# Tuning a minibinder against a YdeI/OmpD-associated protein

The surface this binder covers is mostly helical, a patch where hydrophobic side chains lie among lysines and arginines. It belongs to a bacteriocin-protection protein of the YdeI/OmpD-associated family, from the DPANN group, and the sequence here may be just one domain. Every structure and binding outcome below is computed, not measured in a laboratory.

Target sequence: MDTQSIIITDKKQWRTWLRKNHKKEKKVNLISYKKHTGHPSLSHKESMEEAICFGWIDTTVKRLDEDKYQRTFVKRTSKGRWSNNTLSYAEKMIKQRKMTKTGMEMYQAGLKNGVIDHGFPRNPETPEDLKKALGENLNIFEALAPSTKRYNIYHILKAKRPETRNKRIKEIVKNILQPK

Starting binder, 72 residues: QHYSFDSPELREGLRRALANNTAVKVDDLNASVVAVNGTFYIYDDDDEDGKPVVVESVADALAVLRRIRARR

Predicted structure:
């Protein structure tokens, strides 16, 4: 059977398709109208956010004609890696409680497999303010799995405001200091 | 990481999941508890369209699991 193609114009319609099909299908072509047509269309960001909730990702974009283009979505494999952009989409969906269990499982698998991150080192050093906050417990943090360390460090590094950064540091320290 | 709700190891399993950003399955409840950055996201796997319940402590996670058990 050839890959199905569907026309989706809003995120609720896309999410409904994903909910029904994400386990049984492996691939779909999402057809969108170009801006000049005036037709409603689903933005790339919205399409990605909903797909990530179900463990799916885009692969290719292809022009169909003067009015339409197609974006192919596929089910992620458990061996896939994540970028800063896809991490940001996932974090937003987690905070909004929109991530399904399947999406969460793929997110956790991606963190374990390693993150490809063009903006940050793959194996970042522990920031000095986090080191100071950890104090005597720095070796506990340094002994965490590499993906867990990376995720926590990137979480700090992504904070734009000092108060957000400090809050995230406190959360990390609290979480690793739960004994036993 | 699989437990039954009455397992004496469940509380410690939840603490480890919170520390390591991992997950716990509570098999007899068909519930999944996923830890992300100090927060638990608790899925009732029988509620296909349900949002996760969000809590920030092991004690609160256990309370949510008790409510899931009570609804069975």
């Amino acid at each position: 059977m050839d890959t199905q193609s569907i026309i989706i114009t809003d995120k609720k319609q896309w999410r409904t398709w994903l909910r029904k099909n994400h386990k049984k299908e492996k691939k779909v072509n999402l057809i969108s109208y170009k801006k000049h047509t005036g037709h409603p269309s689903l933005s790339h960001k919205e399409s990605m956010e909903e797909a990530i909730c179900f463990g799916w990702i885009d692969t290719t974009v292809k022009r169909l004609d003067e009015d339409k283009y197609q974006r192919t979505f596929v089910k992620r494999t458990s061996k896939g890696r994540w970028s800063n952009n896809t991490l940001s989409y996932a974090e937003k969906m987690i905070k909004q409680r929109k991530m399904t269990k399947t999406g969460m499982e793929m997110y956790q698998a991606g963190l374990k497999n390693g993150v490809i991150d063009h903006g940050f080192p793959r194996n970042p050093e522990t920031p000095e303010d986090l080191k100071k906050a950890l104090g005597e417990n720095l070796n506990i943090f340094e002994a965490l799995a590499p993906s867990t360390k990376r995720y926590n460090i990137y979480h700090i590094l992504k904070a734009k405001r000092p108060e957000t950064r400090n809050k995230r540091i406190k959360e990390i320290v609290k979480n690793i200091l739960q004994p036993k | 990481q699989h437990y039954s709700f009455d397992s004496p190891e469940l509380r410690e399993g939840l603490r480890r999941a919170l520390a390591n950003n991992t997950a716990v399955k509570v098999d007899d409840l068909n519930a999944s508890v996923v830890a992300v950055n100090g927060t638990f996201y608790i899925y009732d796997d029988d509620d296909e369209d349900g949002k996760p319940v969000v809590v920030e402590s092991v004690a609160d996670a256990l309370a949510v699991l008790r409510r899931i058990r009570a609804r069975r």

The binder lays its strands across the target's I94, M104, Y107 and Q108 and along the loop from R97 to T100. In each trial, a script makes swaps in the parent sequence, meaning the best design so far. Swapped positions always belong to the binder.

## Trial 1: D45S and E56R

Both positions lie in loops. D45 forms a salt bridge with the target's K101, while E56 has no lasting partner. In the computational screen, this pair is predicted to leave binding about unchanged, so the parent sequence stays.

S45 only grazes K101, and R56 finds no partner either. The binder shifts, taking its K25 away from the like charge of K101, which may offset the lost bridge.

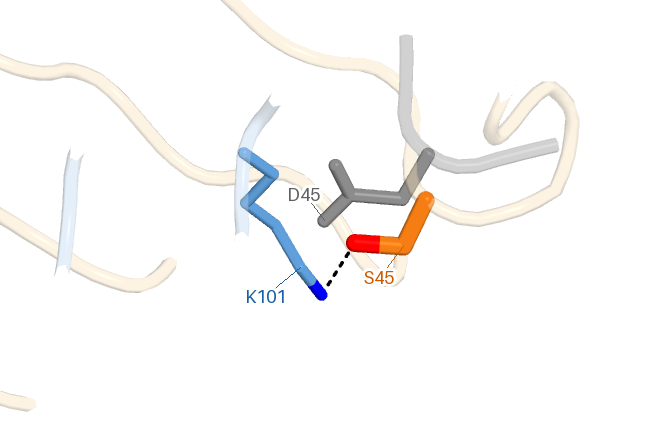
D45S beside the target's K101, with the old side chain in gray, the new one in orange and target residues in blue. The close-ups each come from a single predicted structure, whose polar contacts are dashed; a bond that most other predictions lack is treated as absent in the text.

## Trial 2: A35N and Y43F

A35, on strand 3, brushes the target's Q108. Y43, on strand 4, rests against the target's T100, K101 and M104 and hydrogen-bonds to the backbone of M99. What follows from these swaps is a predicted impairment of binding, and both are dropped.

The variant cannot be placed reliably on the target. Phenylalanine keeps the ring but lacks the hydroxyl, so losing the bond to M99 is a plausible cause, though A35N may contribute.

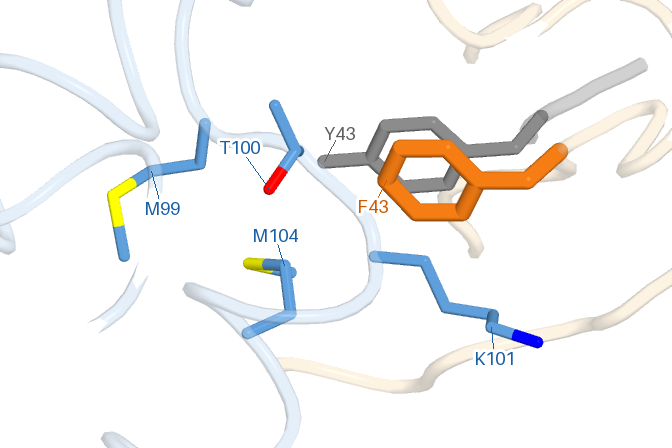
Y43F with the target's M99, T100, K101 and M104.

## Trial 3: S32W and Y43T

S32, on strand 3, hydrogen-bonds to the target's K101, which the ring of Y43 also touches. Together the swaps severely compromise predicted affinity and are discarded.

No dependable complex emerges. Threonine has a hydroxyl but is probably too short to reach the target's M99, and a bulky tryptophan may crowd K101. Either could account for the loss.

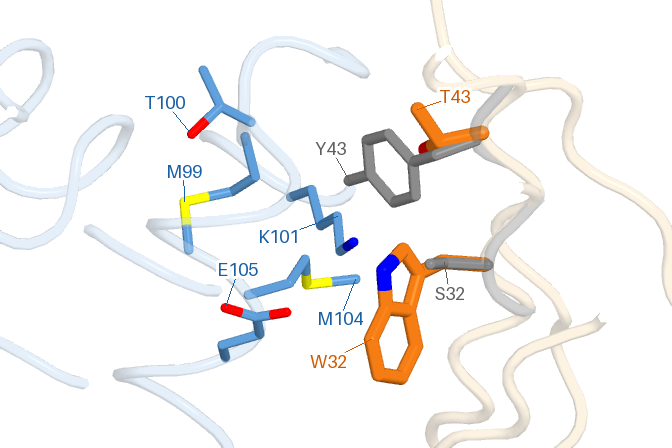
Y43T and S32W laid onto the earlier design's pose, with the target's M99, T100, K101, M104 and E105.

## Trial 4: T22P and N37R

Of these loop residues, T22 skims the target's Q108 and N37 makes no consistent contact. The swaps likely make the binder neither tighter nor looser, and the parent sequence stands.

P22 loses the light touch on Q108, while R37 gains a salt bridge to the target's E91. Exposed charge pairs compete with water, which may be why this one brings no net benefit.

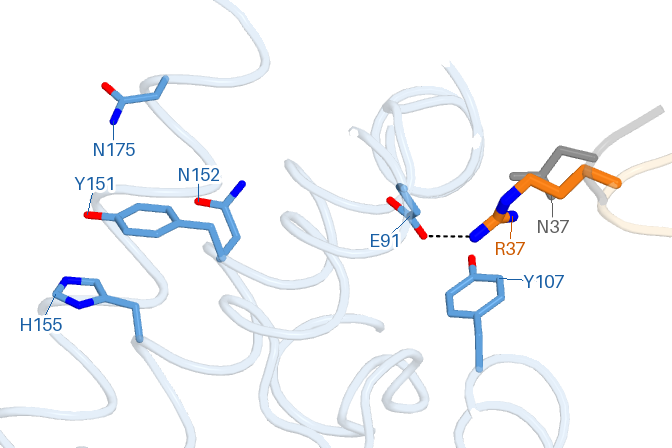
N37R among the target's E91, Y107, Y151, N152, H155 and N175.

## Trial 5: L18G and A19Y

These neighbors sit in the binder's first helix, and neither holds on to the target. The variant is predicted to be a weaker binder than the parent sequence and is set aside.

Its placement is uncertain, and the old contacts offer no explanation. Glycine tends to destabilize helices, so the cost may lie in the binder's own fold.

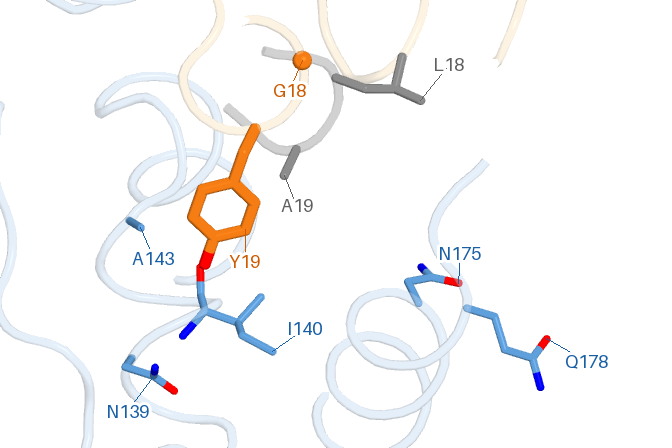
A19Y and L18G near the target's N139, I140, A143, N175 and Q178.

## Trial 6: V34I and V54E

V34, on strand 3, lies against the target's M104 and Q108, and V54, on strand 5, leans on R97. After these swaps, the binder is expected to show roughly equal affinity, so neither is kept.

I34 retains M104 but not Q108, and E54 only brushes R97 despite their opposite charges. Elsewhere, the binder's T22 gains a backbone hydrogen bond to Q108, while its V36 slips off M104. These small changes may cancel.

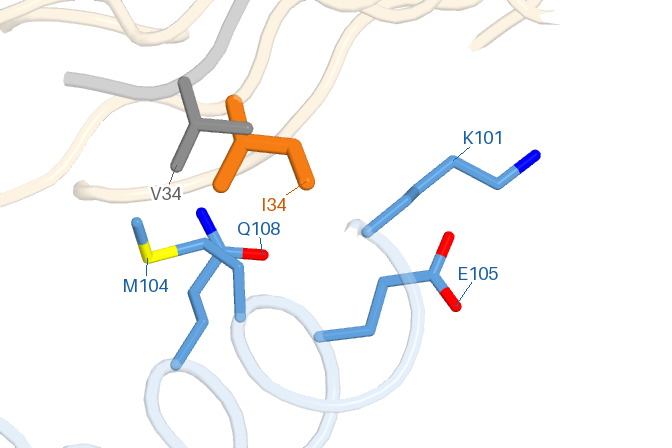
V34I with the target's K101, M104, E105 and Q108.

## Trial 7: E12T and Y43F

E12, in the first helix, has no regular target contact, whereas Y43 supplies the hydrogen bond to the target's M99. The screen predicts that this pair greatly weakens binding, and the parent sequence remains.

The binding arrangement is unresolved. Y43F has now fared poorly with different companions, which strengthens the case for the hydroxyl without isolating it. Threonine could also be unsettling the helix.

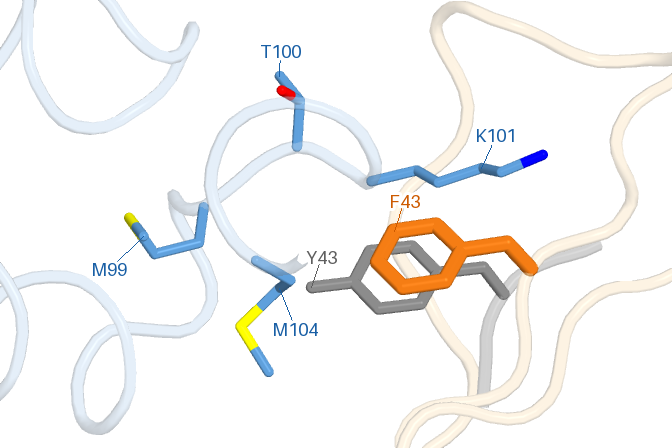
Y43F shown against the target's M99, T100, K101 and M104.

## Trial 8: K51Q and P52Y

K51 and P52 share a loop and lightly touch the target's R97, with P52 also grazing M99. The predicted result of swapping both is a severe impairment, so neither goes forward.

There is no trustworthy model of the complex, and such faint contacts hardly explain the loss. Proline restricts the backbone and may hold this loop in shape, or tyrosine may simply be too large here.

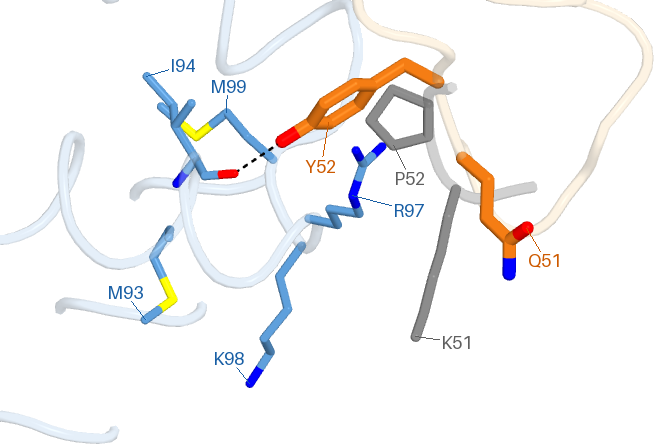
P52Y and K51Q near the target's M93, I94, R97, K98 and M99.

## Trial 9: V36A and V54T

V36, on strand 3, nestles against the target's M104 and Y107, while V54 meets R97. These swaps sharply reduce predicted affinity and are left behind.

The variant finds no convincing fit. Since position 54 accepted glutamate in trial 6, V36A is the likelier cause: alanine would leave a gap against a hydrophobic surface, and it favors strands less than valine does.

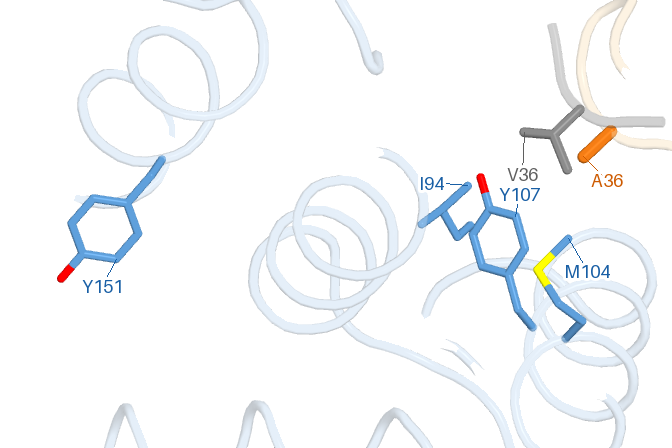
V36A with the target's I94, M104, Y107 and Y151.

## Trial 10: T22V and V34F

T22 grazes the target's Q108 from its loop, and V34 covers M104 and Q108. The pair is predicted to make a much tighter binder, and this variant becomes the parent sequence.

V22 still only skims Q108. F34, however, spreads across the target's K101, M104, E105 and Q108, although the binder's V36 gives up M104. A broad ring can cover both methionine and the hydrocarbon stems of polar side chains, a reach that isoleucine lacked. That points to V34F, though it is never tried alone.

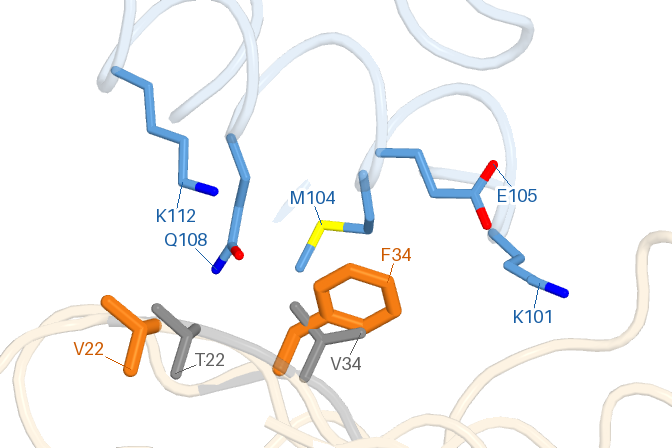
V34F and T22V with the target's K101, M104, E105, Q108 and K112.

## Trial 11: Y41D and V54L

Y41, on strand 4, lies over the target's I94 and M104, and V54 sits against R97. This variant is computed to be a far weaker binder than the new parent sequence and is dropped.

Its position on the target is unclear. Aspartate puts a small, charged group where a ring covered hydrophobic side chains, which probably costs more than the mild change to leucine.

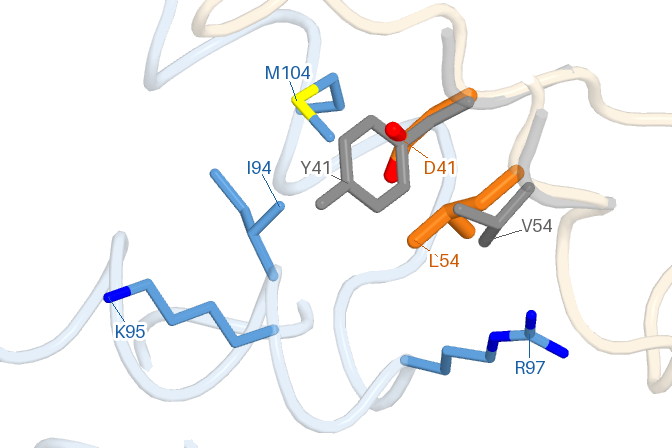
Y41D and V54L with the target's I94, K95, R97 and M104.

## Trial 12: V36L and Y41D

In this parent sequence V36 touches the target's Y107, while Y41 covers I94 and M104. After both swaps, the binder shows a large predicted loss of affinity, and neither is retained.

Again no reliable complex forms in the model. Y41D is the common thread with trial 11, so this result says little about whether leucine alone would suit position 36.

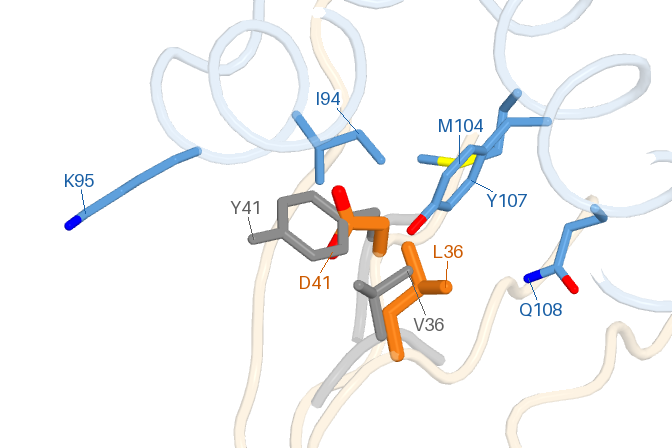
V36L and Y41D with the target's I94, K95, M104, Y107 and Q108.

## Trial 13: D49N and K51E

These loop residues now make only glancing contact, D49 with the target's R19 and K51 with R97. The screen predicts essentially unchanged binding, so the parent sequence carries on.

N49 settles against R19 and hydrogen-bonds to its backbone and to the target's H22. The binder's E48 reaches K23, while E51 still just brushes R97. The added contacts may merely replace interactions with water. Tolerance of K51E also hints that P52Y was the costlier swap in trial 8.

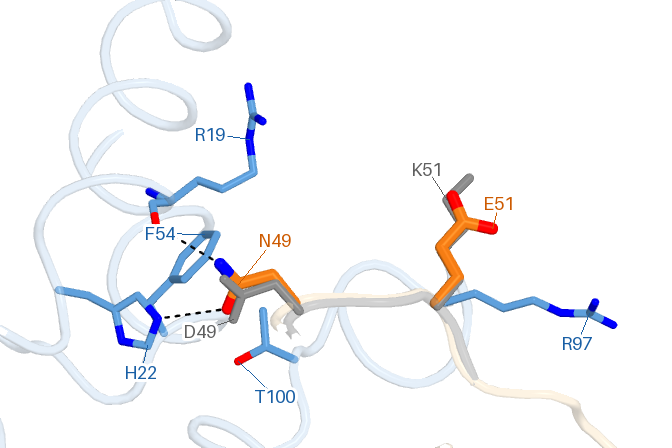
D49N and K51E with the target's R19, H22, F54, R97 and T100.

## Trial 14: D45R and G50E

D45 still forms its salt bridge with the target's K101, and G50, in the same loop, has no steady partner. The swaps boost predicted affinity, and both enter the parent sequence.

Neither new side chain makes lasting contact. Instead the binder shifts: V36 meets the target's I94, and E48 rests on R19 and hydrogen-bonds to H22. The binder's K25 also leaves K101, but that happened without a net gain in trial 1. The benefit is probably indirect, perhaps from a reshaped loop, and cannot be assigned to either swap.

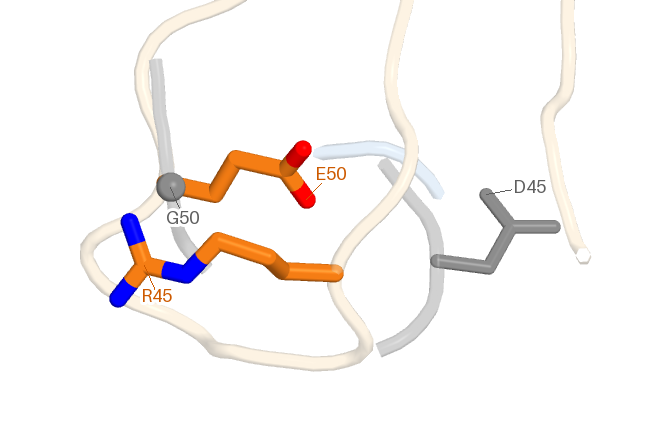
D45R and G50E, with the old binder laid onto the new pose and no target residue close enough to draw.

## Trial 15: E48D and D49E

Loop residue E48 now lies against the target's R19 and H22, hydrogen-bonds to H22 and forms a salt bridge with K23. D49 has a salt bridge to R19. Exchanging the two acids likely makes a looser binder, so the parent sequence stays.

Both new residues touch R19, but those salt bridges and the bond to H22 disappear. The binder's D46 gains a backbone hydrogen bond to K23, while its V36 loses Y107. With charge unchanged, side-chain length probably matters here.

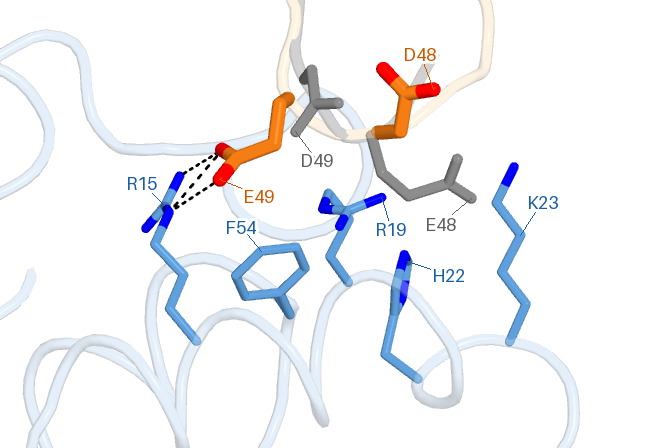
E48D and D49E with the target's R15, R19, H22, K23 and F54.

## The final design and what the target favors

The best design comes from trial 14. It carries T22V, V34F, D45R and G50E, has a confidently modelled interface, and is predicted to bind far better than the start.

Final binder: QHYSFDSPELREGLRRALANNVAVKVDDLNASVFAVNGTFYIYDRDDEDEKPVVVESVADALAVLRRIRARR

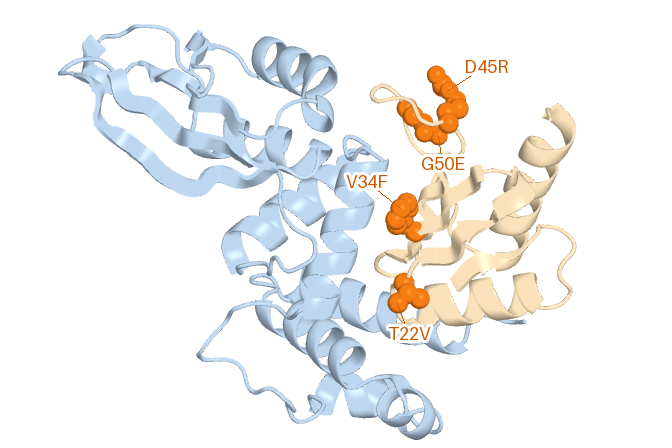
The whole final complex, with the target pale blue, the binder pale orange and side chains that differ from the start as orange spheres.

The predictions favor hydrophobic cover over the target's I94, M104 and Y107. On the binder, that means phenylalanine at 34, valine at 36 and tyrosine at 41, plus a tyrosine at 43 whose hydroxyl can reach the target's M99 backbone. At the edge, they favor glutamate at 48 and aspartate at 49 facing the target's R19, H22 and K23. The binder's N37 and E56 also reach the target's Y151 and K174, respectively, though no trial tests those contacts.

Because swaps come in pairs, single-position advice remains an inference. Still, the predictions argue against shrinking 36, charging 41, removing the hydroxyl at 43 or putting a bulky ring in place of P52. They also caution against glycine in the first helix, and against assuming that an extra exposed salt bridge or hydrogen bond will tighten binding.